Interviewer: The target is a tail assembly chaperone from Streptomyces: MAEATSIEALQAEAEEKYPGLPLELGGGKTVTLKNILRLSEIAQRNVIVLIDSLKSADPGDKAAEGTDYAADLERQKRIVRDLLLLVADDVAAIKDQVEEWDLGLLLLVMEKWQSVTQLPEASGSPS

The starting minibinder is: SEEEKKEIKRKIKYYSKQVDKYAKLTDNADKPSKEQKRIYKITNLLNYLLLQIQLTILIIKLQQ

Predicted structure:
């Protein structure tokens, strides 16, 4: 074919090949959690920094008696909420609702998002 | 029940091994091109995060 490919056509093809997770939020609002390959370089770096912060807060004696696992879980939930805002295409639409979601809903959203971003380990794990 | 505790301990062992696996993979992701390194690291960090949450939930349940 001698015709040039339009950027608009390539963007439509990219949305099919690298889909995000669309979420209907109620009230006619929809937000998309972007595929990792559709994130800007800056957004990708921010995702890394955010999750890495959990690794540096994990000392070697966490299994010892007296470790505050409930506080760890709240920190982990905070990281999930912030991650969803980093990957959302419309932060203003989702920001207040993400703060209201319980752990079960947060995990379901994360698992669905992972499955559409082609993260193979998430698709096989029982829980 | 004792049977539930045994299953929880088995899952803790499984998830602990998976957390260690993906933590190490993020530490060793420096060989490919810059863009490939970033994507690979994000993928492994996401697995690490979700597995860590499952592990923390299981530990809380075992302590109750």
């Amino acid at each position: 074919m001698a015709e040039a490919t339009s950027i608009e056509a390539l963007q439509a093809e990219a949305e099919e090949k690298y889909p995000g997770l669309p979420l209907e939020l109620g009230g006619g609002k929809t937000v998309t959690l972007k595929n990792i390959l559709r994130l800007s370089e800056i957004a990708q770096r921010n995702v890394i920094v955010l999750i890495d912060s959990l690794k540096s807060a994990d000392p070697g004696d966490k299994a010892a008696e007296g470790t505050d696992y409930a506080a760890d879980l709240e920190r982990q939930k905070r990281i999930v909420r912030d991650l969803l805002l980093l990957v959302a295409d419309d932060v203003a639409a989702i920001k207040d609702q993400v703060e209201e979601w319980d752990l079960g809903l947060l995990l379901l959203v994360m698992e669905k998002w992972q499955s559409v971003t082609q993260l193979p380990e998430a698709s096989g794990s029982p829980s | 029940s004792e049977e539930e505790k045994k299953e929880i301990k088995r899952k803790i062992k499984y998830y602990s091994k998976q957390v260690d696996k993906y933590a190490k993979l993020t530490d060793n992701a420096d060989k490919p091109s810059k863009e490939q390194k970033r994507i690979y690291k994000i993928t492994n960090l996401l697995n690490y995060l979700l597995l860590q949450i499952q592990l923390t939930i299981l530990i809380i349940k075992l302590q109750q």

Designer: Every structure and outcome here is predicted; nothing comes from measurement.

Interviewer: What happens with arginine in place of both Lys21 and Ile53 of the binder?

Designer: Lys21 has no steady partner, while Ile53 rests against target Gln76 and Leu107. Predicted affinity decreases sharply, and no reliable complex emerges. Burying a charge at position 53 is the likelier cause.

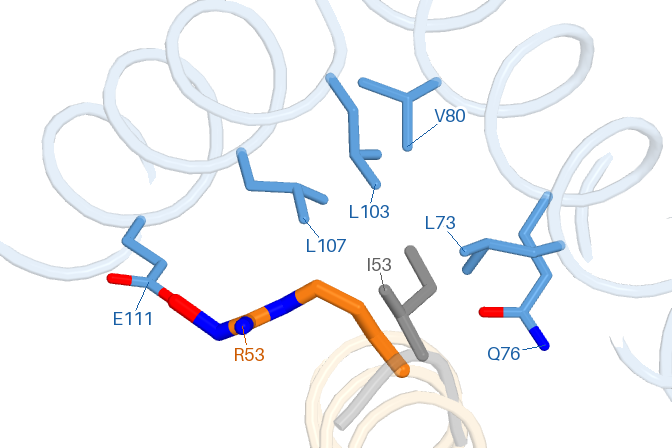
Arginine (orange) in place of Ile53 (gray), with target residues including Gln76 and Leu107 (blue). Here and below, any dashes link polar atoms that lie close in one sampled model; the text counts only contacts that most of the models share.

Interviewer: And lysine in place of Leu45, with methionine in place of Leu49?

Designer: Leu45 touches target Ile48, Ile51 and Asp52; Leu49 touches target Ile51 and Ile79. The calculation disfavors this candidate and cannot place it confidently. Lysine probably suits those isoleucines poorly.

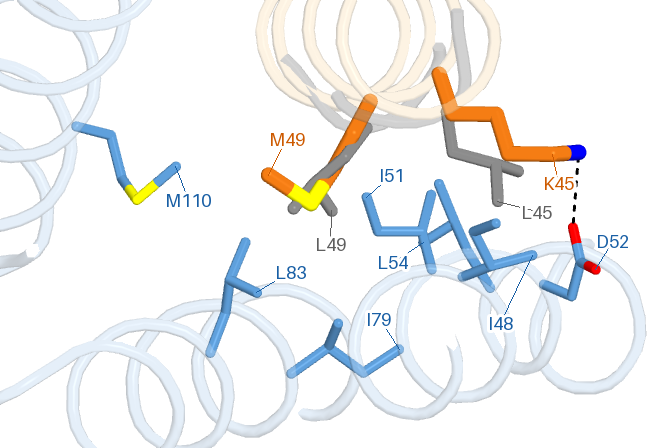
Lysine in place of Leu45 and methionine in place of Leu49, near target Ile48, Ile51 and Ile79.

Interviewer: What about valine in place of both Leu45 and Tyr48, and serine in place of Gln54?

Designer: Leu45 covers target Ile48 and Ile51, Tyr48 meets target Leu54 and Lys55, and Gln54 grazes target Leu107 and Glu111. This is strongly disfavored, with no dependable docking. The shorter side chains may leave gaps.

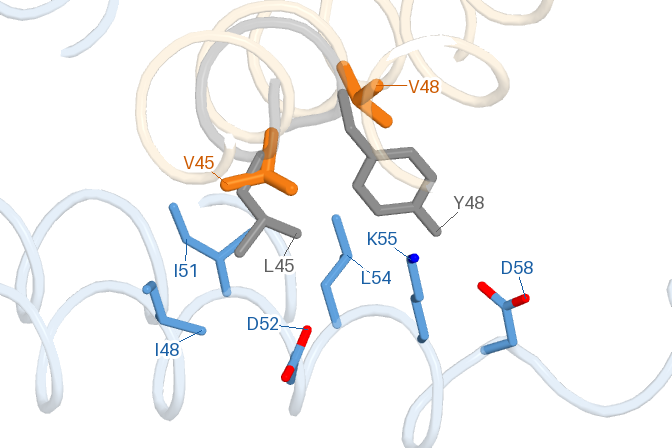
Valine in place of Leu45 and Tyr48, near target Ile51, Leu54 and Lys55.

Interviewer: Isoleucine in place of Leu49, and serine in place of Gln52?

Designer: Leu49 contacts target Ile51 and Ile79, and Gln52 target Leu54. Predicted affinity is about unchanged, so the start remains the current lead. Isoleucine adds target Leu54 and Val80, perhaps offsetting serine, which only brushes target Lys62 and Gln76.

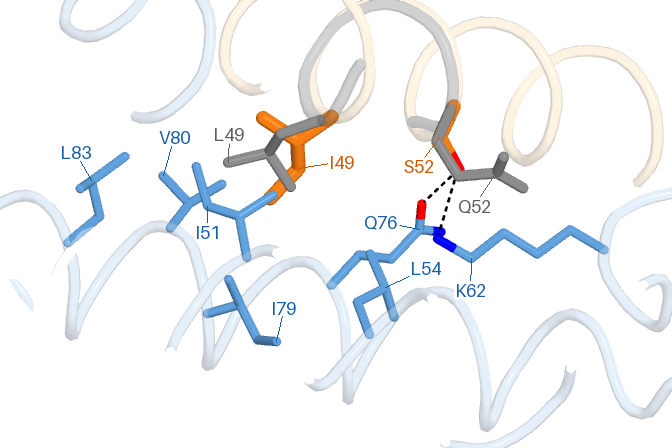
Isoleucine in place of Leu49 and serine in place of Gln52, near target Leu54, Lys62 and Val80.

Interviewer: Proline in place of Leu49, and phenylalanine in place of Ile59?

Designer: Leu49 sits against target Ile51 and Ile79, Ile59 against target Tyr69. Predicted affinity decreases. Phenylalanine keeps that partner, and proline meets target Ile51, Leu54 and Met110, but some packing earlier in the helix disappears, suggesting that proline distorts it.

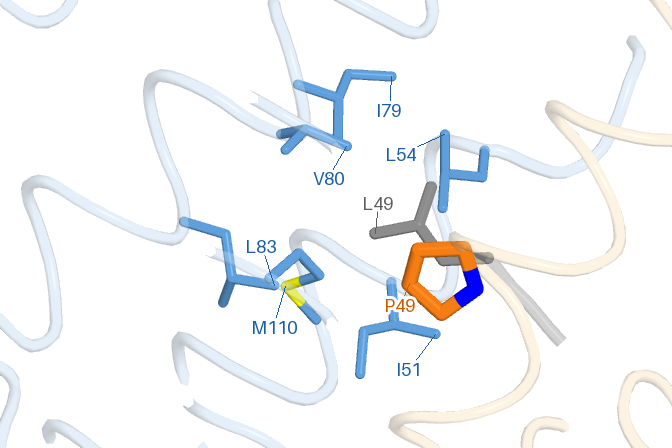
Proline in place of Leu49, near target Ile51, Leu54 and Met110.

Interviewer: How about serine in place of Ile42 and proline in place of Leu46?

Designer: Ile42 nestles among target Ile36, Gln44, Val47 and Ile48; Leu46 meets target Trp113. The candidate is heavily disfavored and has no trustworthy placement. Lost hydrophobic bulk and helix disruption could both contribute.

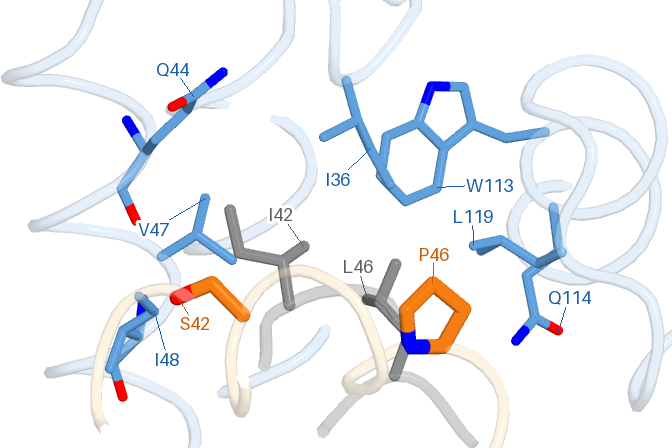
Serine in place of Ile42 and proline in place of Leu46, overlaid on the earlier pose near target Val47 and Trp113.

Interviewer: Glutamine in place of Leu49, and tyrosine in place of Thr56?

Designer: Leu49 touches target Ile51 and Ile79; Thr56 touches target Tyr69 and Leu73 and hydrogen-bonds to target Gln76. Predicted affinity decreases greatly, leaving the docking uncertain. Glutamine may be too polar and tyrosine too bulky.

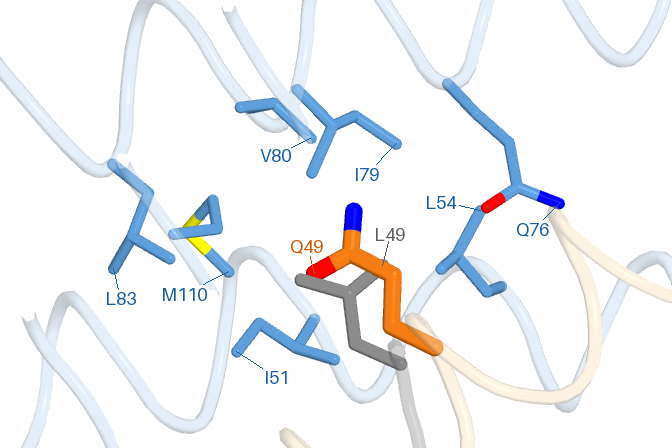
Glutamine in place of Leu49, near target Ile51 and Ile79.

Interviewer: Valine in place of Leu49, and threonine in place of Ile53?

Designer: Together the originals cover target Ile51, Ile79, Gln76 and Leu107. The pair is strongly disfavored, without a convincing complex. Smaller residues presumably underfill this largely hydrophobic surface.

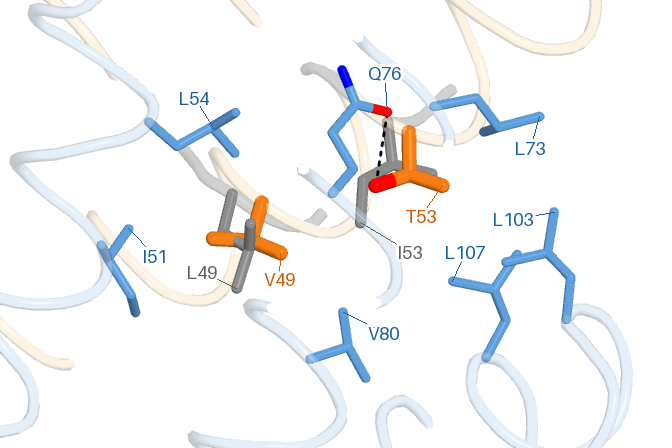
Valine in place of Leu49 and threonine in place of Ile53, near target Ile51 and Leu107.

Interviewer: What of lysine in place of Leu46 and arginine in place of Leu49?

Designer: These leucines face target Trp113, Ile51 and Ile79. Predicted affinity decreases steeply, and no arrangement is reliable, probably because charges are costly to bury among nonpolar residues.

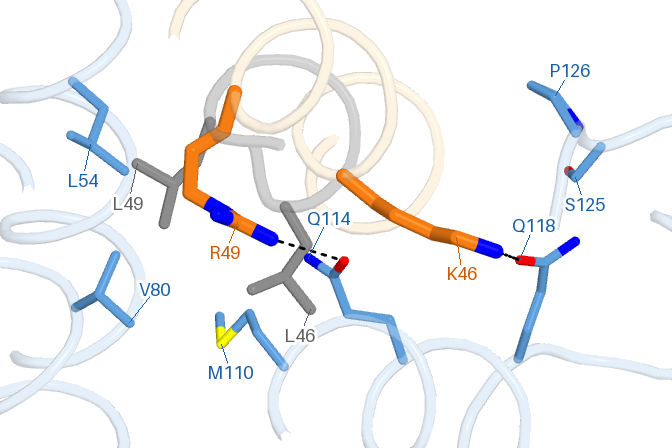
Lysine in place of Leu46 and arginine in place of Leu49, near target Val80, Met110 and Gln114.

Interviewer: Isoleucine in place of Leu46, and lysine in place of Gln52?

Designer: Leu46 contacts target Trp113, and Gln52 target Leu54. Predicted affinity increases greatly, making this the current lead. Isoleucine touches target Trp113 and Gln114, while lysine forms a salt bridge with target Asp58. Binder Tyr14 and Thr43 also engage the target's tail. Both packing and charge pairing may help; neither mutation is isolated.

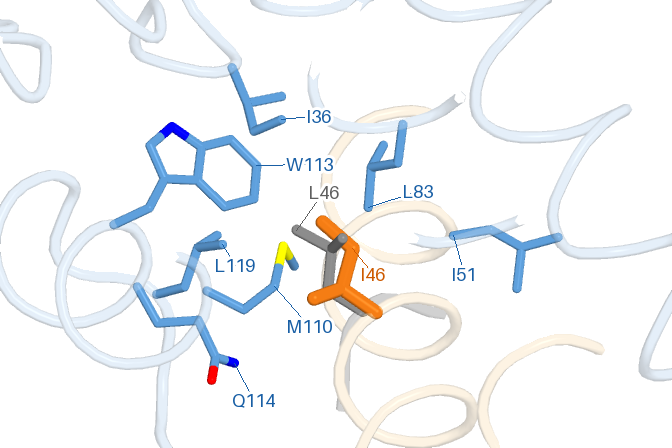
Isoleucine in place of Leu46, near target Trp113 and Gln114.

Interviewer: From there, tyrosine in place of Lys11, phenylalanine in place of Tyr14, and glutamine in place of Ile60?

Designer: Lys11 grazes target Pro126, which Tyr14 touches while hydrogen-bonding to target Gly124's backbone. Ile60 meets target Tyr69 and Leu73. The calculation disfavors the set. All three replacements make contact, but the lost hydrogen bond or glutamine's polarity may be costly.

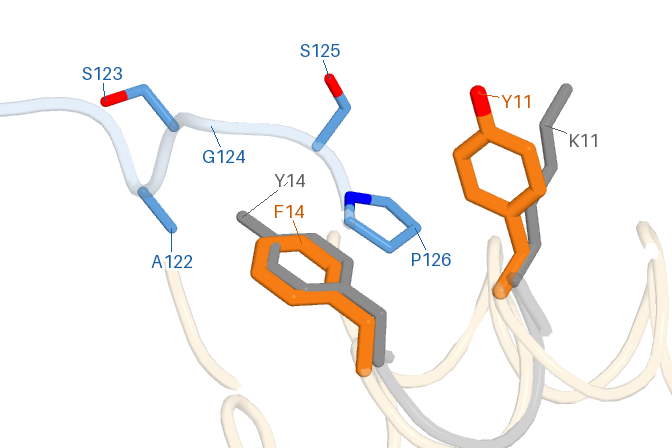
Tyrosine in place of Lys11 and phenylalanine in place of Tyr14, near target Gly124 and Pro126.

Interviewer: Tryptophan in place of Tyr22, and asparagine in place of Lys52?

Designer: Tyr22 lies against target Ala122, and Lys52 pairs with target Asp58. There is a large decrease in predicted affinity. Tryptophan hardly reaches that alanine. Asparagine hydrogen-bonds to target Gln76, apparently a poor exchange for the salt bridge.

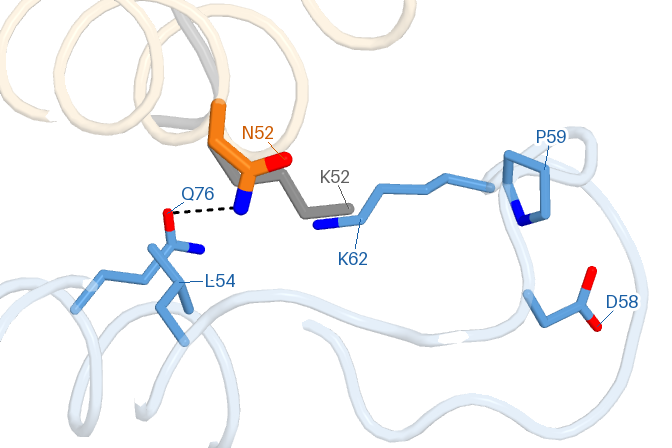
Asparagine in place of Lys52, near target Asp58 and Gln76.

Interviewer: Asparagine in place of Ile53, and tryptophan in place of Gln63?

Designer: Ile53 touches target Gln76 and Leu107, and Gln63 target Tyr69. This candidate is strongly disfavored. Asparagine retains only the leucine and tryptophan finds no steady partner, so lost packing is a plausible reason.

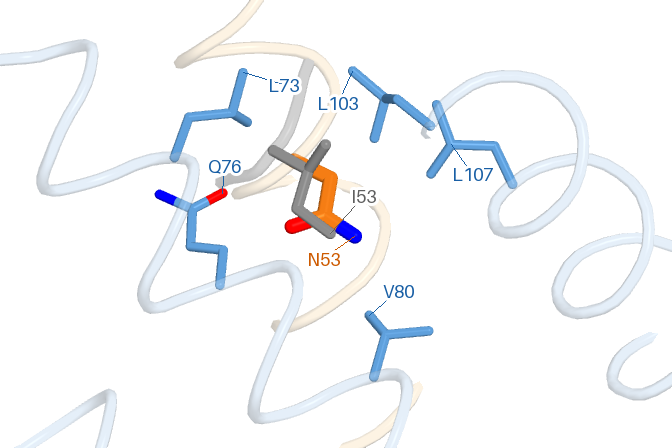
Asparagine in place of Ile53, near target Gln76 and Leu107.

Interviewer: How about arginine in place of both Tyr14 and Ile60, with glutamate in place of Leu51?

Designer: Tyr14 contacts target Gly124 and Pro126, Leu51 target Ala122, and Ile60 target Tyr69 and Leu73. Predicted affinity decreases. Binder positions 14 and 51 disengage, and Arg60 trades target Leu73 for Ala70. The charged replacements seem to pack less well.

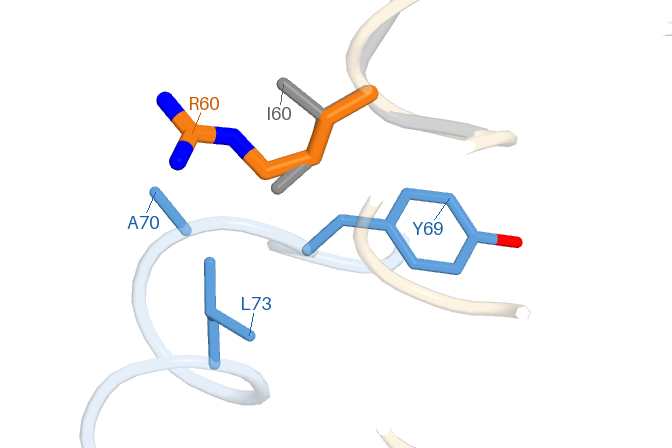
Arginine in place of Ile60, near target Tyr69, Ala70 and Leu73.

Interviewer: Lysine in place of Tyr14, isoleucine in place of Thr43, and asparagine in place of Lys52?

Designer: Tyr14 holds the target's tail, Thr43 meets target Leu119 and Pro120, and Lys52 pairs with target Asp58. The combination is disfavored. Lys14 lacks a steady partner, isoleucine keeps only the leucine, and asparagine again bonds to target Gln76. The missing salt bridge may contribute.

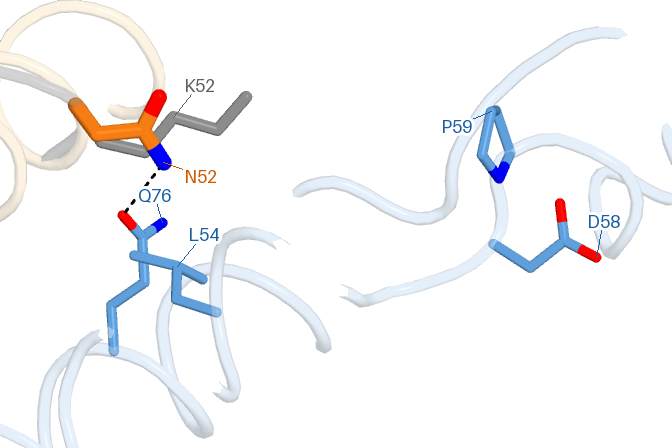
Asparagine in place of Lys52, near target Leu54, Asp58 and Gln76.

Interviewer: Lysine in place of Arg10, phenylalanine in place of Asn47, and glutamine in place of Leu50?

Designer: Arg10 contacts target Pro126 and Ser127, Asn47 hydrogen-bonds to target Gln114 and Pro120, and Leu50 touches target Met110 and Gln114. Predicted affinity decreases. Phenylalanine meets target Glu121 and Ala122, and glutamine bonds to target Gln114, but several tail contacts vanish. That loss, or polarity beside the methionine, could be responsible.

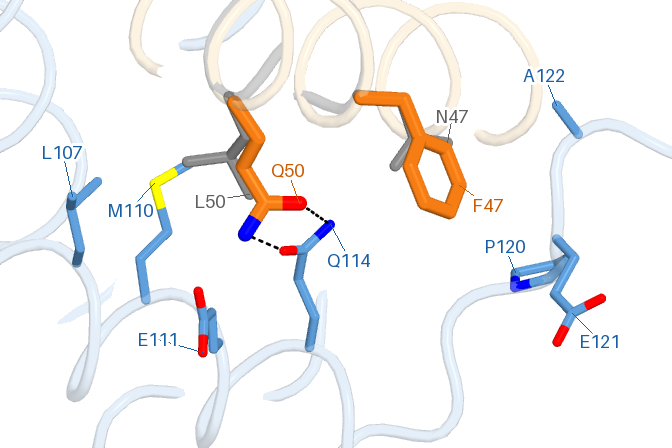
Phenylalanine in place of Asn47 and glutamine in place of Leu50, near target Met110, Gln114 and Glu121.

Interviewer: Tyrosine in place of Lys24, and lysine in place of Asn47?

Designer: Lys24 has no steady contact; Asn47 makes those hydrogen bonds and touches target Ala122. Favored by the calculation, this candidate becomes the current lead. Tyrosine stays unengaged, while lysine forms a salt bridge with target Glu121, which may outweigh the tail contacts that binder Tyr14 loses.

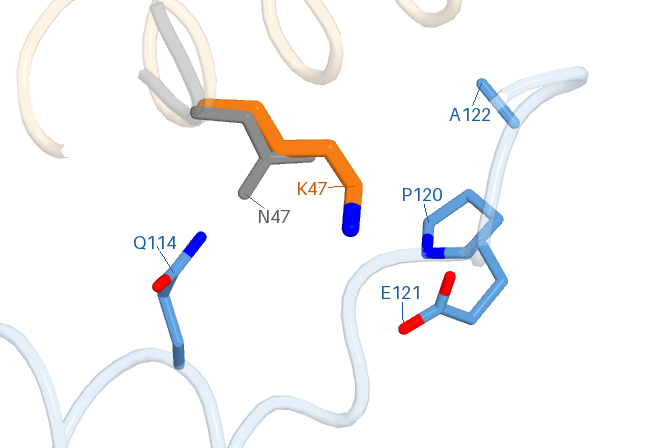
Lysine in place of Asn47, near target Gln114 and Glu121.

Interviewer: Glutamate in place of Arg38, and phenylalanine in place of Tyr48?

Designer: Arg38 pairs with target Glu41 and hydrogen-bonds to target Gln44; Tyr48 leans on target Leu54 and Lys55. Predicted affinity decreases sharply. The binder docks differently, with neither new residue in steady contact. Repulsion from target Glu41 is a likely factor, though the missing hydroxyl could matter too.

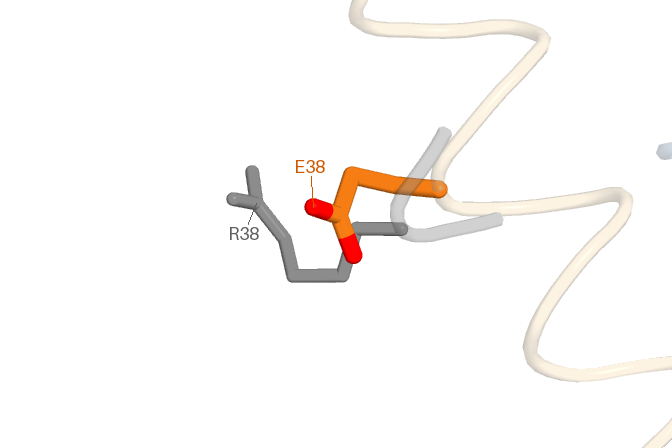
Glutamate in place of Arg38, with the old binder overlaid on the new pose and no target residue close enough to draw.

Interviewer: Alanine in place of Thr26, lysine in place of Thr43, and tryptophan in place of Ile59?

Designer: Thr26 hydrogen-bonds to target Lys55, Thr43 touches target Leu119 and Pro120, and Ile59 meets target Tyr69. Predicted affinity increases, and this becomes the current lead. Alanine loses the bond, but lysine pairs with target Glu121 and bonds to target Leu119's backbone, while tryptophan keeps the tyrosine contact. Charge pairing or the broader ring may explain the gain.

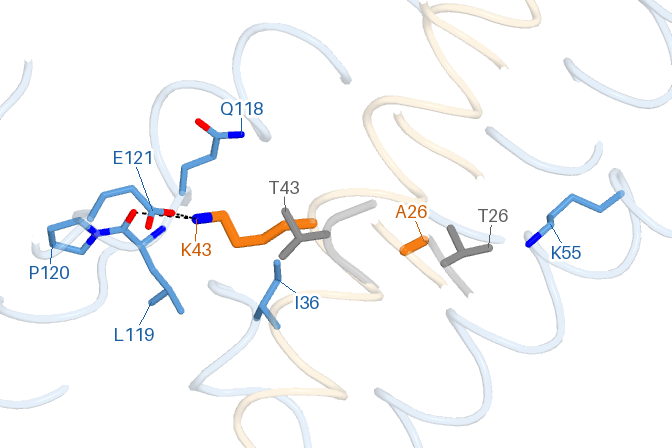
Alanine in place of Thr26 and lysine in place of Thr43, with target Lys55, Leu119 and Glu121.

Interviewer: Which design is best overall?

Designer: That candidate, with predicted affinity far above the start and a confidently modelled interface. It carries Tyr24, Ala26, Lys43, Ile46, Lys47, Lys52 and Trp59: SEEEKKEIKRKIKYYSKQVDKYAYLADNADKPSKEQKRIYKIKNLIKYLLLKIQLTILWIKLQQ

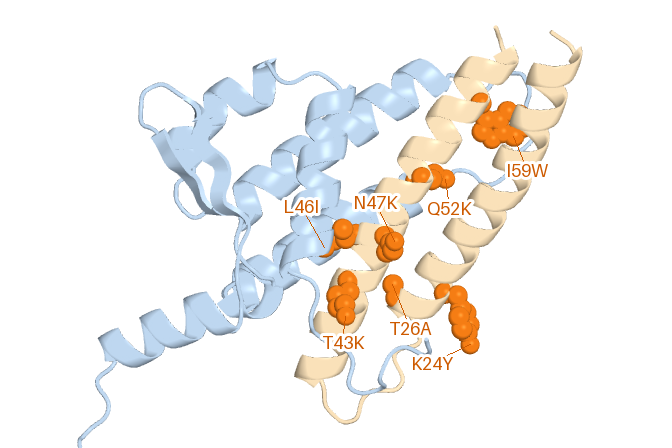
The whole final complex, with the target pale blue, the binder pale orange and mutated side chains as orange spheres.

Interviewer: So what does this target want from a binder?

Designer: The predictions favor a hydrophobic stripe along the binder's second helix: Ile42, Leu45, Ile46, leucine or isoleucine at 49, Leu50 and Ile53, followed by Thr56, Trp59 and Ile60 around target Tyr69. At its edges they favor positive charges: binder Arg38 for target Glu41, binder Lys52 for target Asp58, and a lysine for target Glu121, supplied in the final model by position 43 rather than 47. They disfavor candidates that put charges, prolines or smaller polar residues into the stripe, or give up those salt bridges. Because the mutations come in groups, each single position's preference remains an inference.